Mutating a minibinder against an Odoribacteraceae DUF306 domain-containing protein

Target sequence (possibly one domain of the protein): MKTILFLILIGLGVTACNSSRNIVKLTGVKWVLEKLDGKPLQMKENGNKVYIHFNDTEKRADGMAGCNRFFGGYELDGKTLKFSQMGSTRMACPDMEVESAFFKMLENTDRFEIKDHTLLLMNRNQVLAEFKSEPLKEK

Starting binder, 71 residues: QPYRRSFKLRYGGKEPLEFEPFLGTEEERRRPLSDEDVRRSFREVARMYDIDPDDPEYQESLEEAIEEARQ

Computed backbone of the complex, before any changes:
């Protein structure tokens, strides 16, 4: 039992350090998709960004997946992130393949990491998607 | 071909919005929608599109969707 307790202490230390560095950045920030499945995002029309925003008050996420808007719940526990009850509008769009891939990525997400201005959505050790915070694009 | 549930939201004389309230896995899509699930999805769409929740077309659309989901 003491070895388990020792491992718990190590885990707490690591979590605390990472939390102080990455706190605040997930919620209240517009995360614009830059890469999906390791590939830079290519859209036929640059005006239709793909983005996600996390609302902390109701634990709801919403955004744009092409020309369709989406919404749903999310659950956080440390670095664990799961989306739930995701819905979307149903408009015909030029980039339906991107939209479909984006929703499949959300479905498969089980954790996240934030480094500087980058959000990574992941399944286990695999990075599924990479986002940049919108205020950073000003530069 | 799984059953696809979608709702039509009418408001302010504008082009109706069609949306899917639940995109999950096929198994999750087969689950019955509660009244609250339908209401929540309508509130989310209304917020995203700045739709007045007191709009009578919106309220009628919501009532229709709730009744449809109970079927």
């Amino acid at each position: 039992m003491k070895t388990i307790l020792f491992l718990i202490l190590i885990g707490l230390g690591v979590t605390a350090c990472n939390s102080s560095r990455n706190i605040v950045k997930l919620t209240g920030v517009k995360w614009v998709l830059e890469k999906l499945d390791g590939k830079p995002l290519q859209m036929k029309e640059n005006g239709n960004k793909v983005y996600i925003h996390f609302n902390d008050t109701e634990k709801r996420a919403d955004g744009m997946a092409g020309c369709n808007r989406f919404f749903g719940g999310y659950e956080l526990d440390g670095k664990t992130l799961k989306f739930s009850q995701m819905g979307s509008t149903r408009m015909a769009c030029p980039d339906m393949e991107v939209e479909s891939a984006f929703f499949k990525m959300l479905e498969n997400t089980d954790r996240f990491e934030i480094k500087d201005h980058t959000l990574l959505l992941m399944n286990r050790n695999q990075v599924l998607a990479e986002f940049k915070s919108e205020p950073l694009k000003e530069k | 071909q799984p059953y696809r549930r979608s709702f039509k939201l009418r408001y302010g004389g504008k082009e109706p919005l069609e949306f899917e309230p639940f995109l999950g896995t096929e198994e999750e899509r087969r689950r019955p929608l509660s009244d609250e699930d339908v209401r929540r999805s309508f509130r989310e769409v209304a917020r995203m599109y700045d739709i007045d929740p007191d709009d009578p077309e919106y309220q009628e659309s919501l009532e229709e969707a709730i009744e449809e989901a109970r079927q």

The site lay mostly on the target's strands and adjoining loops. The binder's second strand and the following loop made backbone hydrogen bonds to target Met86, Ser88 and Arg90, while its second helix covered target Phe71 and reached Arg60 and Arg69. None of these binders was made or assayed, so all structures and outcomes are computed. Every mutation is in the binder, and each mutant was compared with the best design up to that point, the working design.

1. Gly24Trp replaced a loop glycine that only grazed target Met86. The prediction was no gain and no loss, so it was not kept. The indole reached target Phe83, Met86, Leu106 and Glu107, but covering more surface brought no evident benefit.

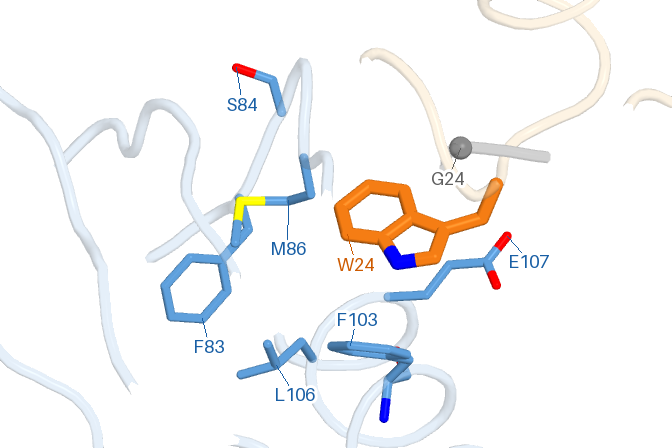
Gly24Trp, with the old residue in gray, the new one in orange and target residues, including Phe83, Met86, Leu106 and Glu107, in blue. Throughout, dashed lines are the polar contacts of just the one model drawn; some don't hold up in repeat predictions, and the text doesn't count them.

2. Pro32Gly changed a loop residue with no lasting target contact. Taken on its own, it appeared binding-neutral in the model and was left out. Glycine made no steady contact either, which probably explains the indifference.

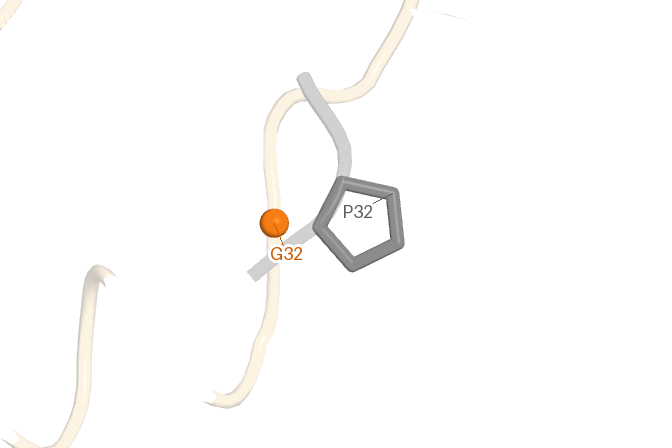
Pro32Gly, with no target residue near enough to draw.

3. Ser41Tyr enlarged a second-helix residue lying against target Phe71. Predicted affinity stayed about where it was, and serine remained. Tyrosine met the same ring, but binder Phe19 lost target Phe71 and Thr89 as other strand contacts formed, suggesting an even trade.

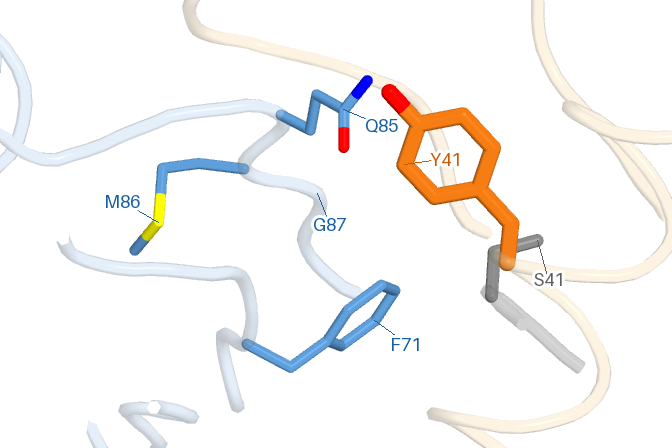
Ser41Tyr beside target Phe71, Gln85 and Met86.

4. Met48Tyr replaced a second-helix methionine resting on target Arg69 and Phe71. The predicted outcome was a loss of affinity, so methionine stayed. The complex could not be placed reliably, leaving it a guess that the rigid, polar-tipped ring fitted less easily than a flexible chain.

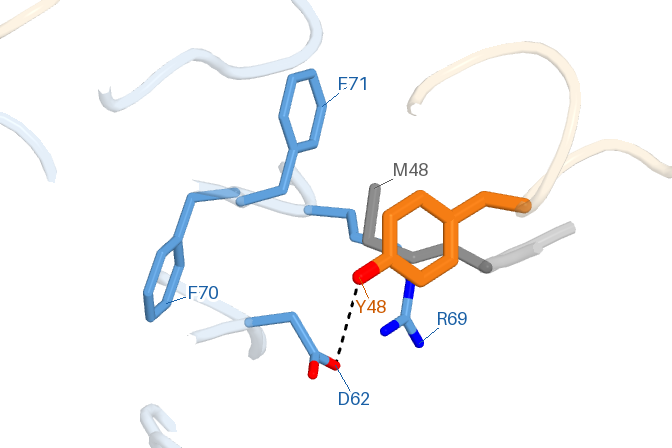
Met48Tyr with target Asp62, Arg69 and Phe71.

5. Arg4Leu/Phe19Gln/Glu20Phe altered both strands. Binder Arg4 had no steady partner, Phe19 touched target Phe71 and Thr89, and binder Glu20 bonded to the target's Ser88 backbone and leaned on its Arg90. Relative to the working design, the mutant was predicted to disfavor complex formation strongly and was dropped. No dependable arrangement emerged. Losing an aromatic contact or an acid near arginine could each hurt, but the effects were not separated.

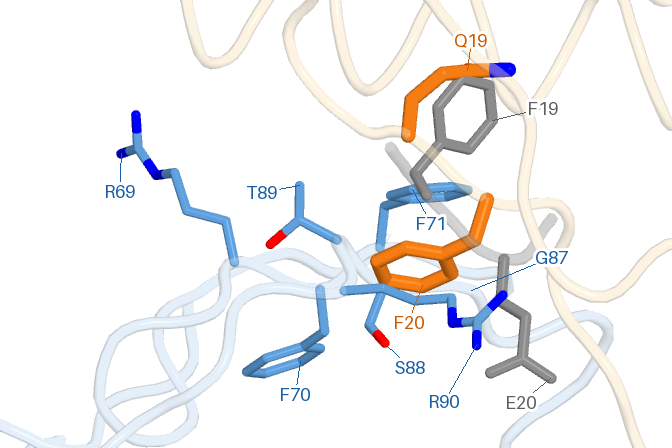
Glu20Phe and Phe19Gln laid onto the earlier design's pose, with target Phe71, Ser88, Thr89 and Arg90.

6. Leu23Ala trimmed a loop residue touching target Met86, Gly87 and Phe103. The model expected binding to hold, and leucine was retained. Alanine gave up the packing but preserved the backbone hydrogen bond to target Met86, so the side chain probably contributed little.

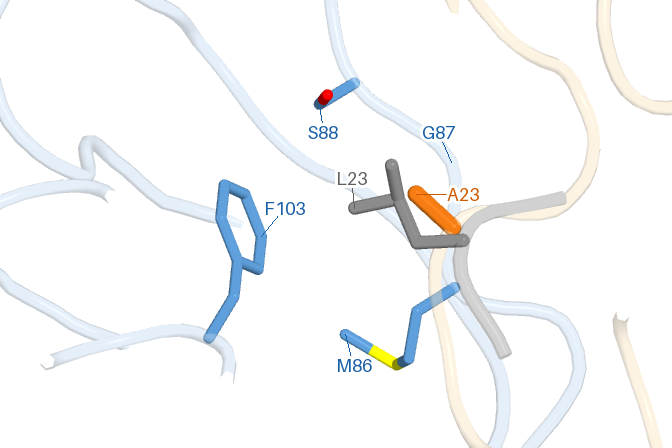
Leu23Ala near target Met86, Gly87 and Phe103.

7. Pro21Ile replaced a second-strand proline that brushed target Phe71, Gln85, Met86 and Gly87. This mutant came out level in predicted binding and was set aside. Isoleucine settled against target Gln85, and the backbone bond to target Met86 passed from binder Leu23 to Phe22, apparently without net advantage.

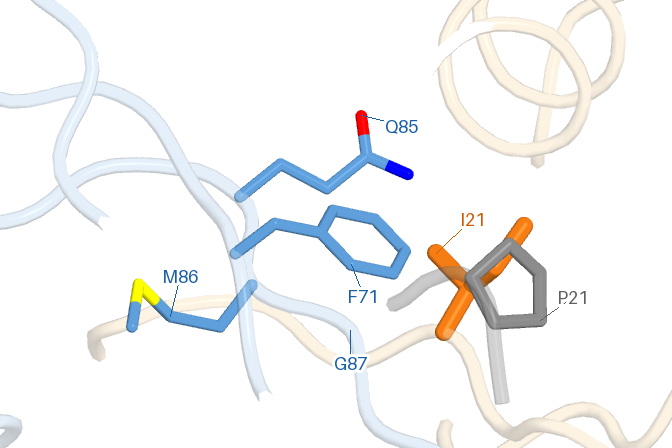
Pro21Ile among target Phe71, Gln85, Met86 and Gly87.

8. Ser6Thr changed a first-strand serine hydrogen-bonded to target Arg90. By itself it appeared to favor binding in the model, and it entered the working design. Threonine only skimmed that arginine, and binder Glu18 and Phe19 lost some packing, so the contacts do not explain the gain. Threonine's β-branched preference for strands may have steadied the binder.

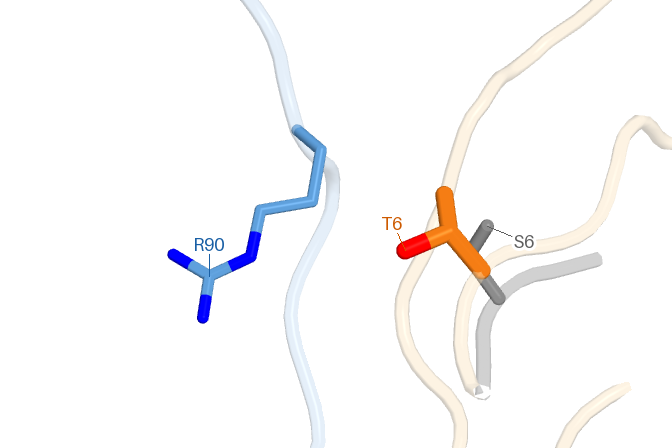
Ser6Thr next to target Arg90.

9. Gly24Trp again replaced the glycine grazing target Met86, now with binder Thr6 present. It left predicted affinity lower and was rejected. Tryptophan lay against target Met86, Phe103, Leu106 and Glu107. Those contacts offer no clear reason for a loss, though the contrast with mutant 1 suggests that background mattered.

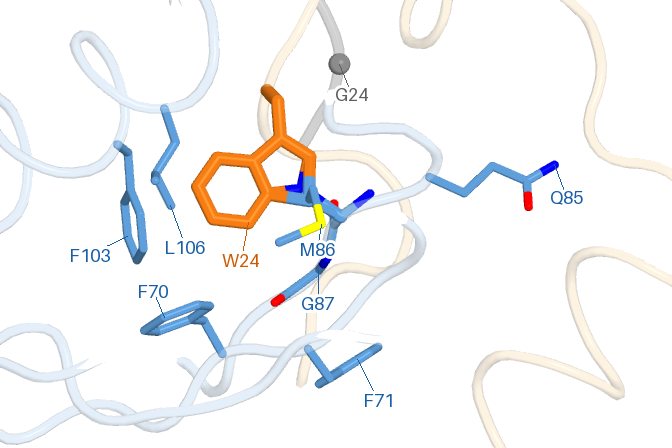
Gly24Trp with target Gln85, Met86, Phe103 and Leu106.

10. Gly24Trp/Arg40Leu/Met48Phe combined that loop mutation with two in the second helix. Binder Arg40 had touched target Gln85, while binder Met48 contacted target Phe71 and Arg69, also bonding to the latter through its backbone. The predicted outcome was a large loss of affinity, and the set was discarded. Without a trustworthy pose or separate tests of every mutation, blame could not be assigned.

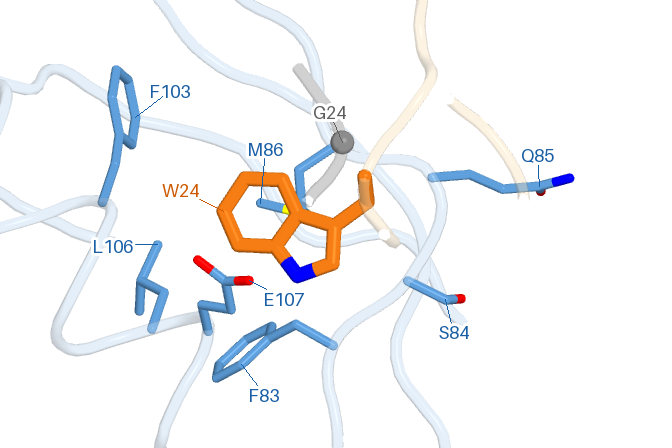
Gly24Trp from the triple mutant, with target Phe83, Met86, Phe103 and Leu106.

11. Glu18Ser/Arg40Ile/Glu44Ser removed three charges. Binder Glu18 had paired with the target's Arg90 backbone, binder Arg40 met target Gln85, and binder Glu44, in the second helix, salt-bridged target Arg60 while touching Phe71. Against the working design, modelled complex formation was much less favorable, so nothing carried over. The binder's placement was uncertain, and the missing salt bridge is only one plausible cause.

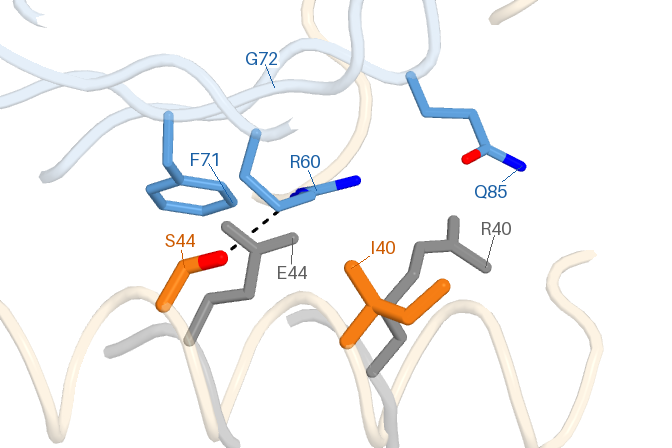
Glu44Ser and Arg40Ile with target Arg60, Phe71 and Gln85.

12. Met48Phe alone replaced the methionine on target Arg69 and Phe71. The model expected binding to fall, and methionine stayed. Phenylalanine kept both neighbors but lost the backbone hydrogen bond to target Arg69 and pressed on target Asp62. In this background, the ring may have sat awkwardly beside the carboxylate.

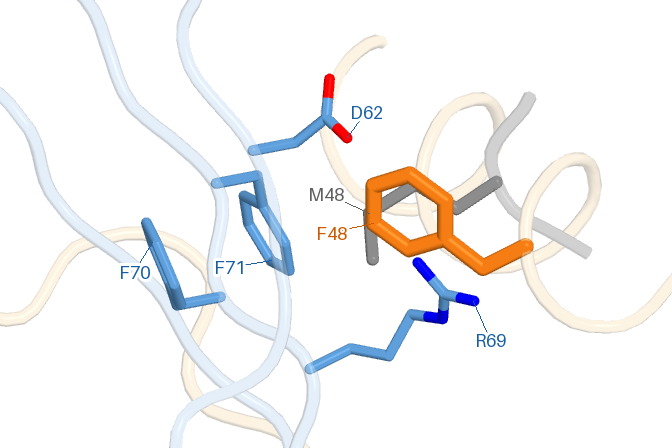
Met48Phe beside target Asp62, Arg69 and Phe71.

13. Glu20Arg reversed the charge of a strand residue that salt-bridged target Arg90 and paired with the target's Ser88 backbone. This mutant was one to drop, predicted to bind far worse. The backbone bond survived, but two positive side chains now faced each other. Exchanging attraction for repulsion is the likely cause.

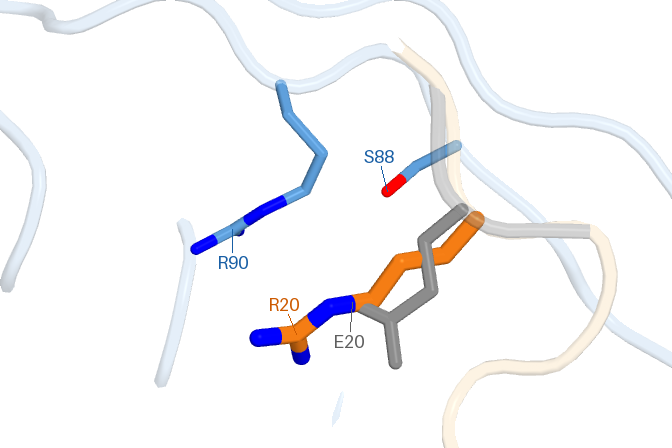
Glu20Arg with target Ser88 and Arg90.

14. Arg40Ser shortened the helix residue resting on target Gln85. Taken alone, it appeared to disfavor binding in the model and was not adopted. Serine had no stable target contact, presumably because it was too short to span the gap.

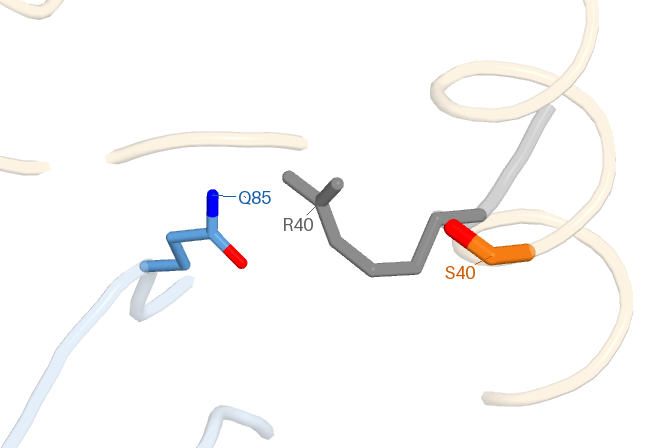
Arg40Ser and target Gln85.

15. Glu44Ser/Met48Tyr/Tyr49Phe changed helix residues that had touched target Arg60 and Phe71, Arg69 and Phe71, and Arg69 and Thr89, respectively. It left predicted affinity much lower and was abandoned. No reliable complex was found. Met48Tyr had already been unfavorable alone, and removing the acid facing target Arg60 may have added to that.

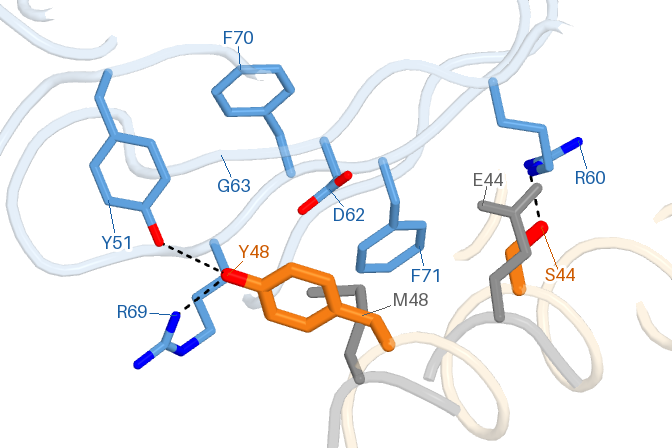
Met48Tyr and Glu44Ser with target Arg60, Asp62, Arg69 and Phe71.

16. Pro21Leu/Gly24Trp/Met48Phe replaced the proline brushing target Phe71 and Gln85 to Gly87, the glycine near target Met86, and the methionine on target Arg69 and Phe71. The predicted outcome was a gain of affinity, and all three joined Thr6 in the working design. Leucine met target Phe71, tryptophan covered target Met86, Phe103, Leu106 and Glu107, and phenylalanine sat on target Arg69 and Phe71 without pressing on Asp62. Binder Glu18 gained a salt bridge to target Arg90, and binder Phe22 took over the backbone bond to target Met86. Both aromatic mutations had been unfavorable singly in this background, so replacing proline may have let the strand settle in a way that accommodated them. Pro21Leu was never tried alone, however, and the credit belongs to the combination.

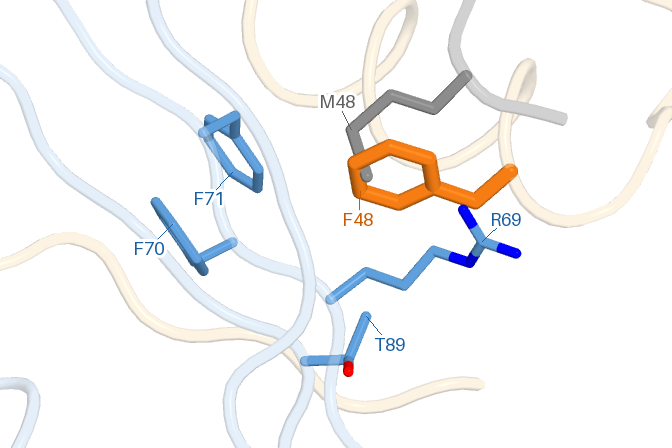
Met48Phe from the triple mutant, with target Arg69, Phe71 and Thr89.

17. Arg40Gln neutralized an arginine that now lay against the like-charged target Arg60. Relative to the working design, computed complex formation seemed unaffected, and arginine stayed. Glutamine still reached target Arg60. Together with the serine result, this suggests that length mattered more than charge here.

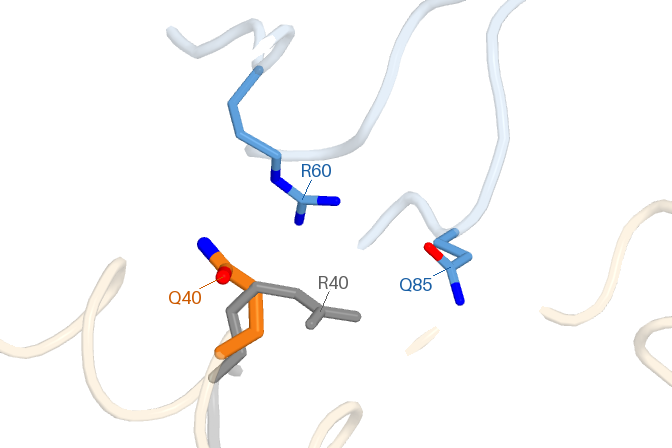
Arg40Gln near target Arg60 and Gln85.

18. Glu18Asp/Glu44Tyr/Val45Gln changed the acids bridging to target Arg90 and Arg60, plus a helix valine on target Phe71. The model expected binding to fall sharply, and the mutant was rejected. Aspartate kept the backbone bond, tyrosine touched target Asp62, Arg69 and Phe71, and glutamine stayed on that ring. Both salt bridges vanished, though, and binder Ser41 and Phe48 came off target Phe71. These losses probably acted together.

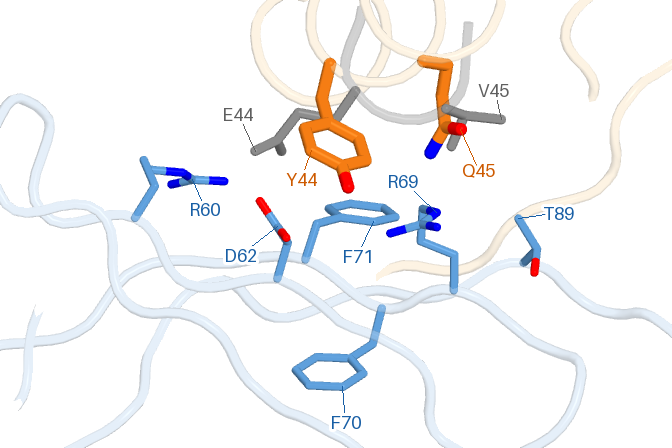
Glu44Tyr and Val45Gln with target Arg60, Asp62, Arg69 and Phe71.

19. Glu44Asp/Phe48Gly/Tyr49Gln shortened the acid on target Arg60 and Phe71, removed the ring on target Arg69 and Phe71, and replaced a tyrosine grazing target Thr89 and Met91. The mutant was predicted to bind worse and was dropped. Aspartate preserved the salt bridge, glycine offered only a backbone hydrogen bond to target Arg69, and glutamine made glancing contacts. Binder Ser41 also left target Phe71, so thinner packing around that ring is a reasonable explanation.

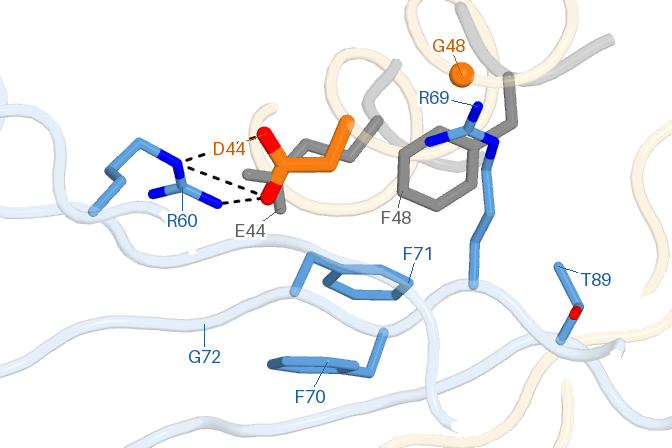
Glu44Asp and Phe48Gly with target Arg60, Arg69 and Phe71.

The best design overall was mutant 16, carrying Ser6Thr/Pro21Leu/Gly24Trp/Met48Phe. It was predicted to bind far better than the start, with a confidently modelled interface.

Final sequence: QPYRRTFKLRYGGKEPLEFELFLWTEEERRRPLSDEDVRRSFREVARFYDIDPDDPEYQESLEEAIEEARQ

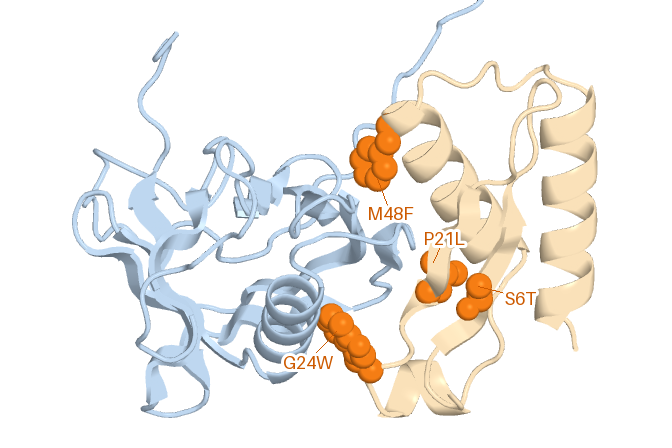
The final complex, with the target in pale blue, the binder in pale orange and side chains that differ from the start as orange spheres.

For this target, the predictions favor a binder strand whose positions 18, 20 and 22 pair with the backbone of target Arg90, Ser88 and Met86. They favor acids facing the target's arginines, most clearly binder Glu20 at Arg90. Support for binder Glu18 at the same arginine, and for an acid at 44 opposite target Arg60, came only from combined mutations.

The preferred packing surrounds target Phe71 with binder Phe19, Leu21, Ser41, Val45 and Phe48, and covers target Met86 and Phe103 with binder Phe22 and Trp24. In the binder, Leu21, Trp24 and Phe48 were favored as a set, threonine was preferred to serine at 6, and position 40 suited a long polar side chain. The predictions argue against a positive charge at 20, a short residue at 40, stripping the helix of its acid at 44 or its packing at 48, and adding an aromatic at 24 or 48 in isolation.